The starting design is a 120-residue nanobody modelled against a bacterial transcriptional regulator of the AsnC family.

Target: MANATLADHVGLSPSACLRRVAKLRESGVIRKTVAVIDPALVGRPLTAVINLEFHRHGNRYRQDFIKKVRTLEAVRQCYLVTGEVTGVLVLHMRDMAEYTALCETLFDADDNIVWYRTYIATEILKDEVGVAL

Starting binder: QVQLQESGGGLVQPGGSLRLSCAASGSIGDDNEMGWYRQTPGNQRELVATITTDGITNYADSLKGRFTISRENAENTVYLQMNSLKPEDTAIYYCKYELEIGAFAIRNYWGQGTQVTVSS

A model of the two together, with the target as the first chain:
Amino acid sequence: MANATLADHVGLSPSACLRRVAKLRESGVIRKTVAVIDPALVGRPLTAVINLEFHRHGNRYRQDFIKKVRTLEAVRQCYLVTGEVTGVLVLHMRDMAEYTALCETLFDADDNIVWYRTYIATEILKDEVGVAL
Amino acid sequence: QVQLQESGGGLVQPGGSLRLSCAASGSIGDDNEMGWYRQTPGNQRELVATITTDGITNYADSLKGRFTISRENAENTVYLQMNSLKPEDTAIYYCKYELEIGAFAIRNYWGQGTQVTVSS
């Protein structure tokens, strides 16, 4: 969103908006600015949600998994959750071949993963980044 | 439930051969994948080879030509023939059984591992 567009949206002059954004960034309220891009337009049309269960609880048992999740660009979100499912991942990928390679990298060699199940998105109805202001 | 019984590990000299086997029992599915992974201390498990019920194999690139995976479906047993063994092949070798529990859903079973040691 261009600054002039943001300024109009929040009812500020362009210069006041620039000063406000700068103060928010300096204070740490804004940690980074990112562009929100349609994955299909950049060649990553395959979106999947993966549920999994870990055998052993606690981060000491999944350090390698955490490192992989943090470094693999196709992994966009990863949550540790309550319930029968212990982990949820959101992936944006080029094709099924990339999906297969990611499963080999993330899951197939990890003895702490009991099972995983993949849901391929047929349509994305909403995928907003950040928090509403 | 699936249980895995591994055998065939041991001590061997460089250039030698070993044949590992792993028998699966219990709730065996029609479509499954079996394979071998290995692990050295301080490192993650790495793929060695896998094989489907239809005989489709996959090998780690670094092991091409030296290791051969095969399976006997009637006994649900997978074999790993390891030739021209090198000291860097020393590891615990784990059998893995992948059961498809639904479309795009995999349940994993692992054996207890068998030690392979290659030293002069």
């Amino acid at each position: 969103m261009a600054n002039a567009t943001l300024a109009d949206h929040v009812g500020l002059s362009p210069s006041a908006c620039l000063r406000r954004v700068a103060k928010l960034r300096e204070s740490g309220v804004i940690r980074k600015t990112v562009a929100v891009i349609d994955p299909a337009l950049v060649g990553r049309p395959l979106t999947a949600v993966i549920n999994l269960e870990f055998h052993r609880h606690g981060n000491r048992y999944r350090q390698d998994f955490i490192k992989k999740v943090r470094t693999l660009e196709a992994v966009r979100q990863c949550y540790l959750v309550t319930g029968e499912v212990t982990g949820v991942l959101v992936l944006h990928m080029r094709d099924m071949a990339e999906y297969t390679a990611l499963c080999e990298t993330l899951f197939d060699a990890d003895d702490n993963i009991v099972w995983y199940r993949t849901y391929i998105a047929t349509e994305i109805l909403k995928d907003e980044v950040g928090v509403a202001l | 439930q699936v249980q895995l019984q591994e055998s065939g590990g041991g001590l061997v000299q460089p250039g030698g051969s070993l044949r590992l086997s792993c028998a699966a029992s219990g709730s065996i599915g029609d479509d499954n994948e079996m394979g071998w992974y290995r692990q050295t201390p301080g490192n993650q498990r790495e793929l060695v080879a896998t094989i489907t019920t239809d005989g489709i194999t996959n090998y780690a690139d670094s092991l091409k030509g030296r290791f051969t995976i095969s399976r006997e479906n009637a006994e649900n047993t997978v074999y790993l023939q390891m030739n021209s063994l090198k000291p860097e092949d020393t590891a615990i070798y784990y059998c893995k059984y992948e059961l498809e529990i639904g479309a795009f859903a995999i349940r994993n079973y692992w054996g207890q591992g068998t030690q392979v040691t290659v030293s002069s």

Every structure here is computed, and every verdict on binding is a prediction drawn from a modelled interface rather than a measurement. Numbering runs sequentially along each chain, not by an antibody scheme.

The binder's CDR3 lies alongside a target strand, as though extending a sheet. Its F104, I106 and N108 form backbone hydrogen bonds with target T118, Y116 and V114, respectively. The F104 ring also rests against target M96 and Y99, while binder A105 and R107 lie against target R117 and W115.

Nearby is an acidic target loop. Binder K96 forms a salt bridge with its D108, binder E98 sits close to that same negative charge, and framework R45 pairs with target D111. Framework Y37 and W110 also touch the loop, and Q44 hydrogen-bonds to D64 and K68 on a target helix. This design is the current lead, against which each step is compared until a variant replaces it.

After F104L+A105Y, the binder is predicted to hold the target far more loosely than the current lead does. Tyrosine adds contact with target W115, but leucine, though still bonded to T118, no longer reaches target M96 or Y99. That lost packing may matter, but this step cannot separate the two substitutions.

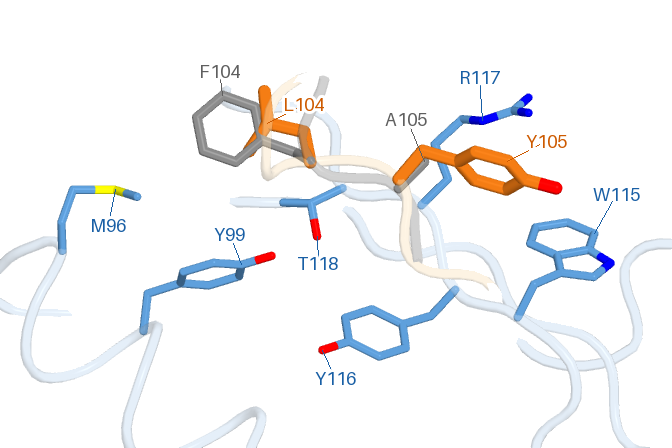
F104L+A105Y near target M96, Y99, W115, R117 and T118, with old side chains gray, new ones orange and target residues blue. In every panel, a dashed line is a polar contact in that particular model; the text counts only contacts that most of the models share.

After F104Y+R107Q, the binder is expected to bind much more loosely. The model cannot place it reliably, so its new contacts are unknown. A hydroxyl may be awkward where phenylalanine met target M96 and Y99, and glutamine may cover target W115 less well than arginine.

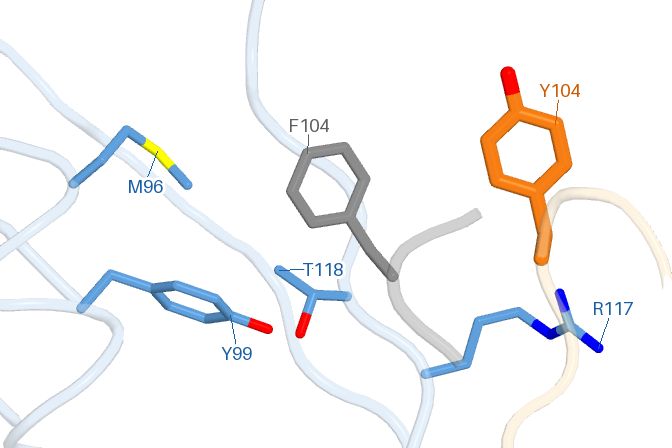
F104Y overlaid on the lead's pose, near target M96, Y99, R117 and T118.

Consider N58D+F104M+R107L. Relative to the current lead, predicted affinity is sharply lowered. Methionine trades target M96 for I120, and leucine adds target V114 to the W115 contact. In CDR2, aspartate puts a negative charge near target E104, which asparagine only grazed. Repulsion or the loss of arginine could outweigh the new packing.

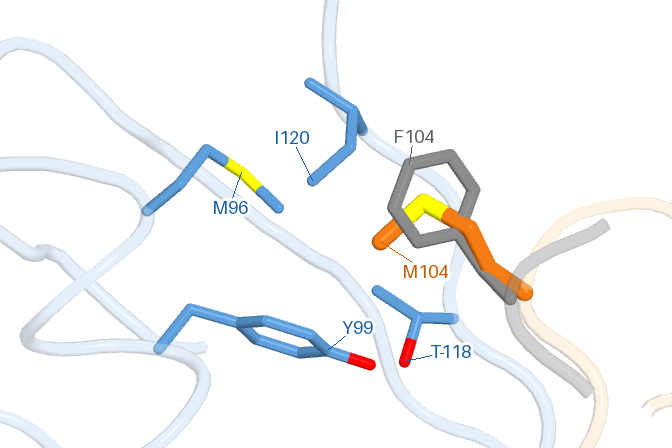
F104M beside target M96, Y99, T118 and I120.

With N108I, the modelled binder grips about as tightly as the current lead, which stays in place. Isoleucine keeps the backbone bond to target V114 and exchanges asparagine's hydrogen bond to the I113 backbone for packing against I113 and Y116. Framework contacts with target A109 and K68 disappear, so gains and losses may cancel.

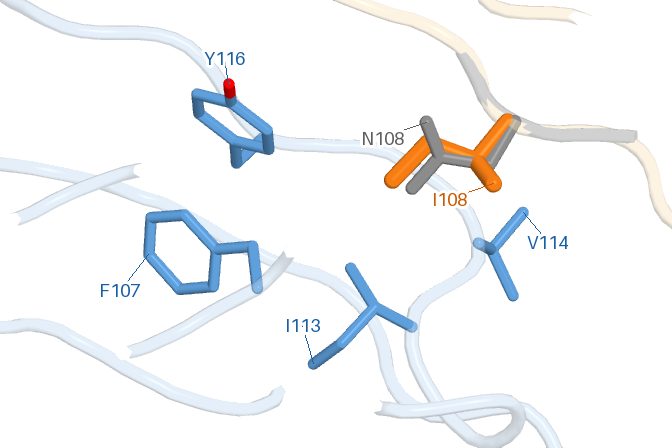
N108I among target F107, I113, V114 and Y116.

After G102I+F104R+N108S, predicted binding is much weaker, and no dependable pose emerges. Isoleucine restricts a flexible CDR3 glycine that only brushed target R117, arginine brings charge to a largely nonpolar patch, and serine shortens the side chain that reached the target's I113 backbone. Any of these could contribute.

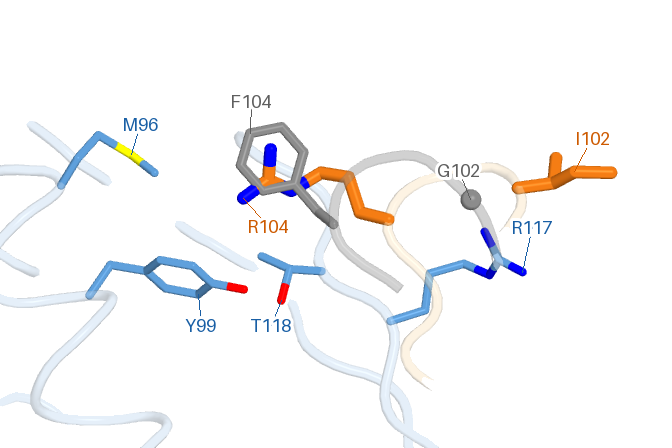
F104R and G102I overlaid on the lead's pose, near target M96, Y99, R117 and T118.

Consider E98K+F104S+A105G. Predicted affinity is neither raised nor lowered, and the lead is retained. Lysine turns a repulsion with target D108 into a salt bridge. Serine gives up the ring's packing but adds a hydrogen bond to the target's T118 backbone, while glycine scarcely reaches R117. Binder N108 shifts its bonding from target I113 and V114 to D108. Better charge pairing plausibly offsets the lost packing.

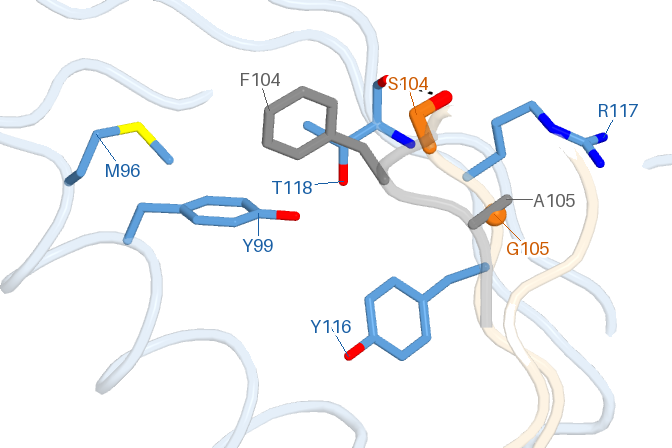
F104S and A105G beside target M96, Y99, Y116, R117 and T118.

F104H leaves the binder with a far looser predicted hold than the current lead, and without a trustworthy pose. Here the loss belongs to one substitution. Histidine is aromatic but polar, and probably makes a poor replacement for phenylalanine against target M96 and Y99.

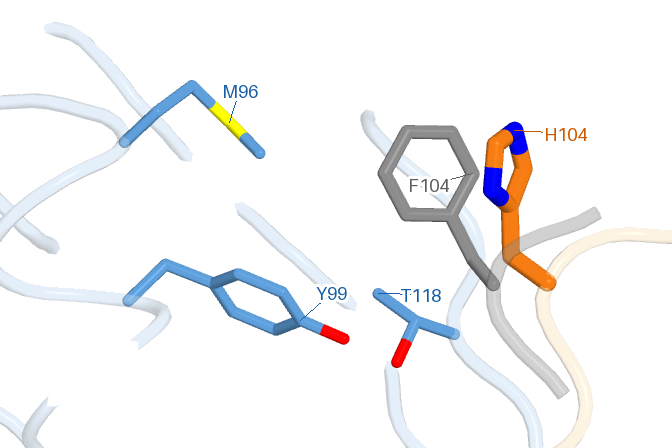
F104H near target M96, Y99 and T118.

After I106V+R107K, the binder is predicted to bind more loosely. Both substitutions are conservative: valine still bonds to and rests on target Y116, and lysine still meets W115. The contact partners therefore do not explain the decline, although valine offers less surface and lysine lacks the flat guanidinium group that can stack on tryptophan.

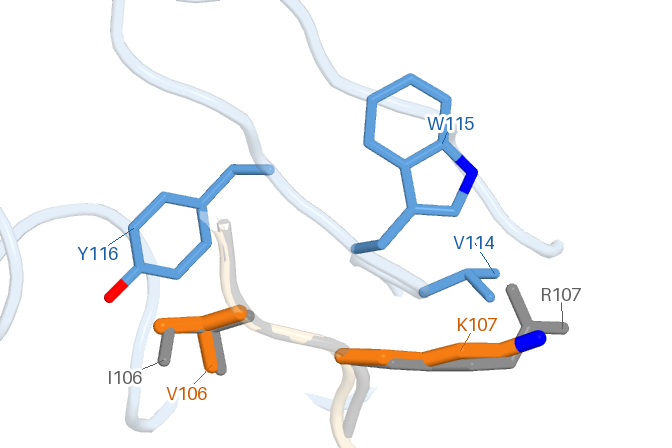
I106V and R107K along target V114, W115 and Y116.

Consider A105D+R107M+N108S. Computed affinity falls steeply, and the binder's placement becomes uncertain. Aspartate might seem a natural partner for target R117, but it also adds negative charge against an acidic site, just as the arginine over target W115 is removed and the side chain at 108 is shortened. Their separate effects are unknown.

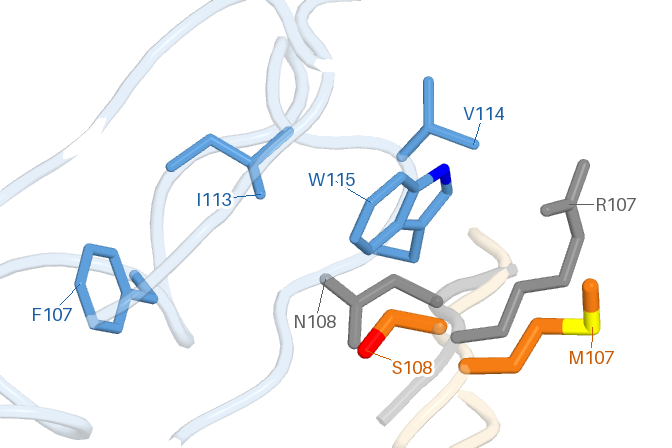
N108S and R107M overlaid on the lead's pose, near target F107, I113, V114 and W115.

After F104L, the binder is predicted to hold on more tightly, and this variant becomes the current lead. Leucine keeps the backbone bond to target T118 and the packing with M96, Y99 and T118, and it also reaches I120. Its branched shape appears to suit this patch, even though binder Q44 loses target D64 and W110 loses A109. The comparison with the first step suggests that adding A105Y caused the loss in that setting.

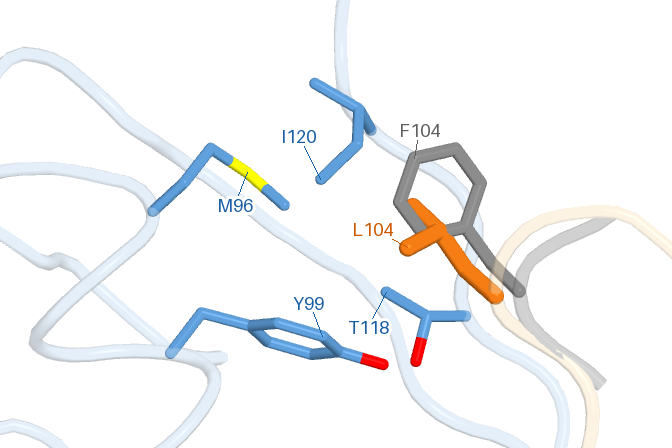
F104L against target M96, Y99, T118 and I120.

With K96R, binding is expected to be looser. In the current lead, lysine hydrogen-bonds to the backbone of target D108, though its salt bridge is no longer seen. Arginine keeps that bond and adds packing and a salt bridge, while binder W110 regains target A109. These contacts do not account for the decline, and lysine stays despite arginine's apparently richer interface.

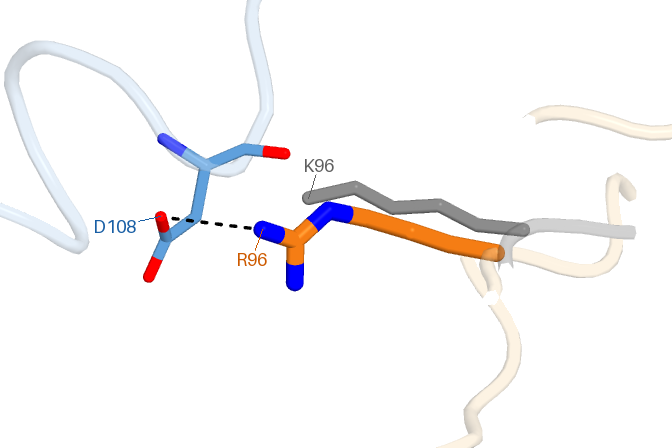
K96R beside target D108.

Consider R107Q+N108T. Predicted affinity is greatly lowered, with no reliable pose to inspect. Glutamine removes the positive charge over target W115, and threonine may not reach the target's I113 backbone as asparagine does. The result adds to a pattern of losses when binder R107 is replaced.

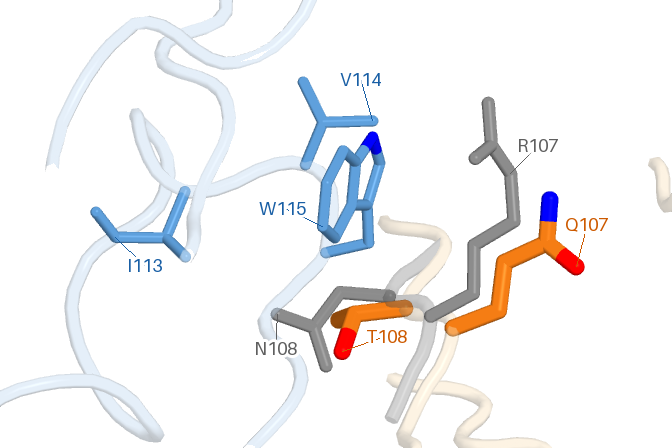
N108T and R107Q overlaid on the lead's pose, near target I113, V114 and W115.

After A105Y+I106Y+N108H, the modelled hold is tighter than the current lead's, and all three substitutions are carried forward. Y105 spans target W115 and R117, and Y106 keeps the backbone bond and packing with Y116. H108 gives up the bond to target I113 but lies against F107 and Y116, still paired with V114. Elsewhere, binder K96 regains its salt bridge and Q44 returns to target D64, while L104 loses M96.

The new rings plausibly complement the target's aromatic surface, though none can be credited alone. A105Y, unfavorable earlier, is evidently acceptable with these neighbors.

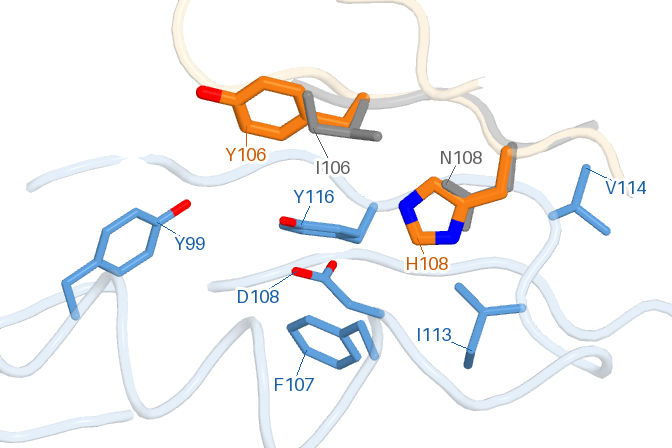
N108H and I106Y near target Y99, F107, I113, V114 and Y116.

After K96Y+L104Y+Y105F, the binder is expected to bind far more loosely, and the model settles on no convincing pose. Y96 cannot form lysine's salt bridge with target D108, Y104 brings a bulky, polar-tipped ring toward target T118 and I120, and F105 drops a hydroxyl. The first two seem the likelier liabilities, but neither is isolated.

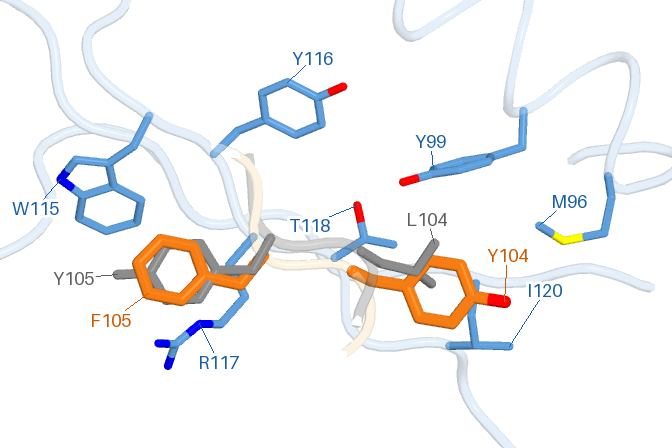
L104Y and Y105F near target Y99, W115, R117, T118 and I120.

Consider D31I+E98Q. Predicted affinity is raised, and the pair enters the current lead. Neutral glutamine only brushes target D108 and Y116, but it ends glutamate's like-charge encounter with D108. Position 31, in CDR1, makes no lasting target contact before or after, and binder Q44 loses its hydrogen bond to target D64. Relief of repulsion is the simplest reading, and both substitutions remove negative charge.

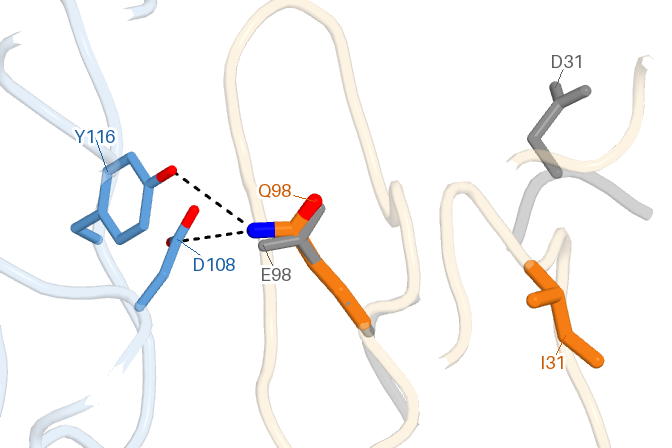
E98Q and D31I, shown with target D108 and Y116.

With L104F+Y105W+Y106F, the binder is expected to hold on about as tightly as the current lead, which is kept. F104 reaches target M96 and Y99 in place of I120. W105 still covers target W115 and R117, and F106 preserves the bond and packing with Y116. This suggests that the tyrosine hydroxyls are dispensable in this combination.

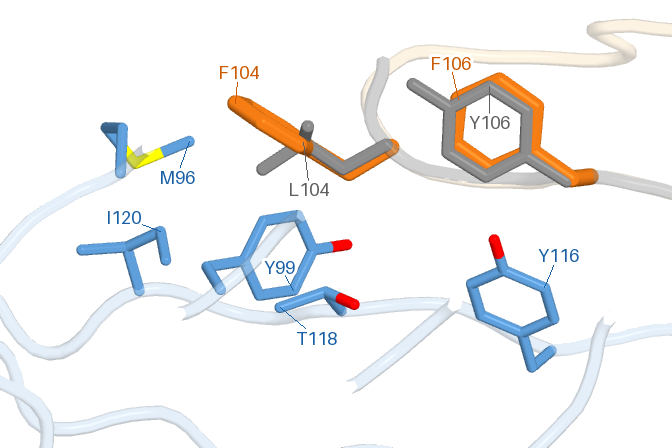
L104F and Y106F beside target M96, Y99, Y116, T118 and I120.

After Y106V+R107W, computed binding is much weaker, and the pose is unresolved. Valine removes the ring that lay against target Y116, while tryptophan puts uncharged bulk where arginine met target V114 and W115. Either could unsettle the strand pairing.

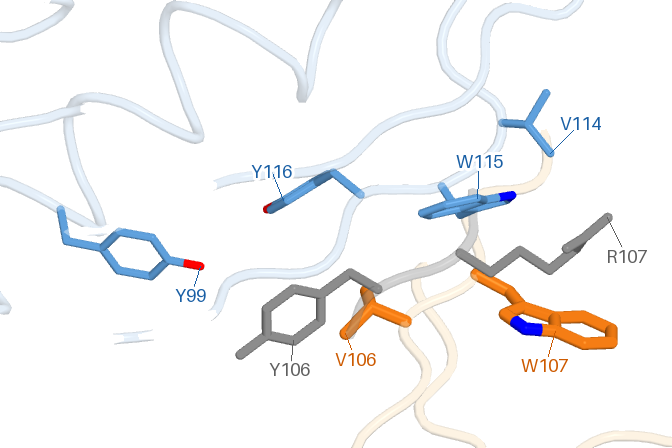
Y106V and R107W overlaid on the lead's pose, near target Y99, V114, W115 and Y116.

The best design overall carries D31I+E98Q+F104L+A105Y+I106Y+N108H. It is predicted to bind far more tightly than the starting design, and its interface is modelled with confidence.

Final binder: QVQLQESGGGLVQPGGSLRLSCAASGSIGDINEMGWYRQTPGNQRELVATITTDGITNYADSLKGRFTISRENAENTVYLQMNSLKPEDTAIYYCKYQLEIGALYYRHYWGQGTQVTVSS

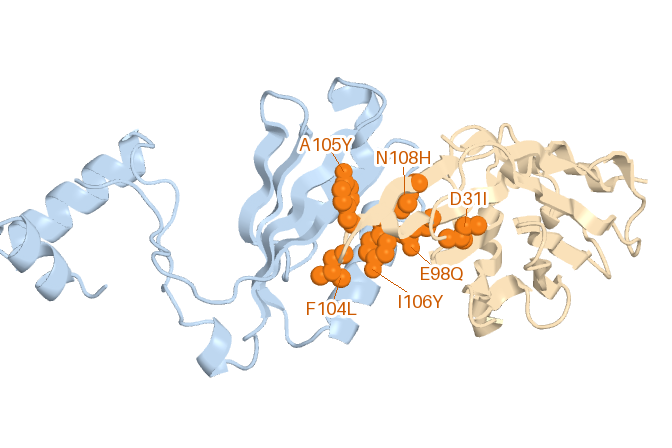
The final complex, with the target pale blue, the binder pale orange and side chains that differ from the start as orange spheres.

For this target, the predictions favor a CDR3 that pairs its backbone with target V114, Y116 and T118 through binder positions 108, 106 and 104. Position 104 does best with leucine or phenylalanine. Histidine there is strongly disfavored, tyrosine, arginine and methionine appear only in losing combinations, and serine breaks even in a variant that also improves charge pairing. Aromatic side chains at 105, 106 and 108 are favored as a set against target F107, W115, Y116 and R117, whereas tyrosine at 105 without those neighbors is not. Arginine is the safest choice at 107, since every variant replacing it fares worse, although none changes it alone.

At the acidic loop, the predictions favor lysine over arginine at binder position 96 and support an uncharged residue at 98. Framework R45 stays paired with target D111, flanked by the packing of binder Y37 and W110. Negative charge near target D108 or E104 seems best avoided, and binder E33, which lies near D108 in the final model, is an untested place to apply that lesson.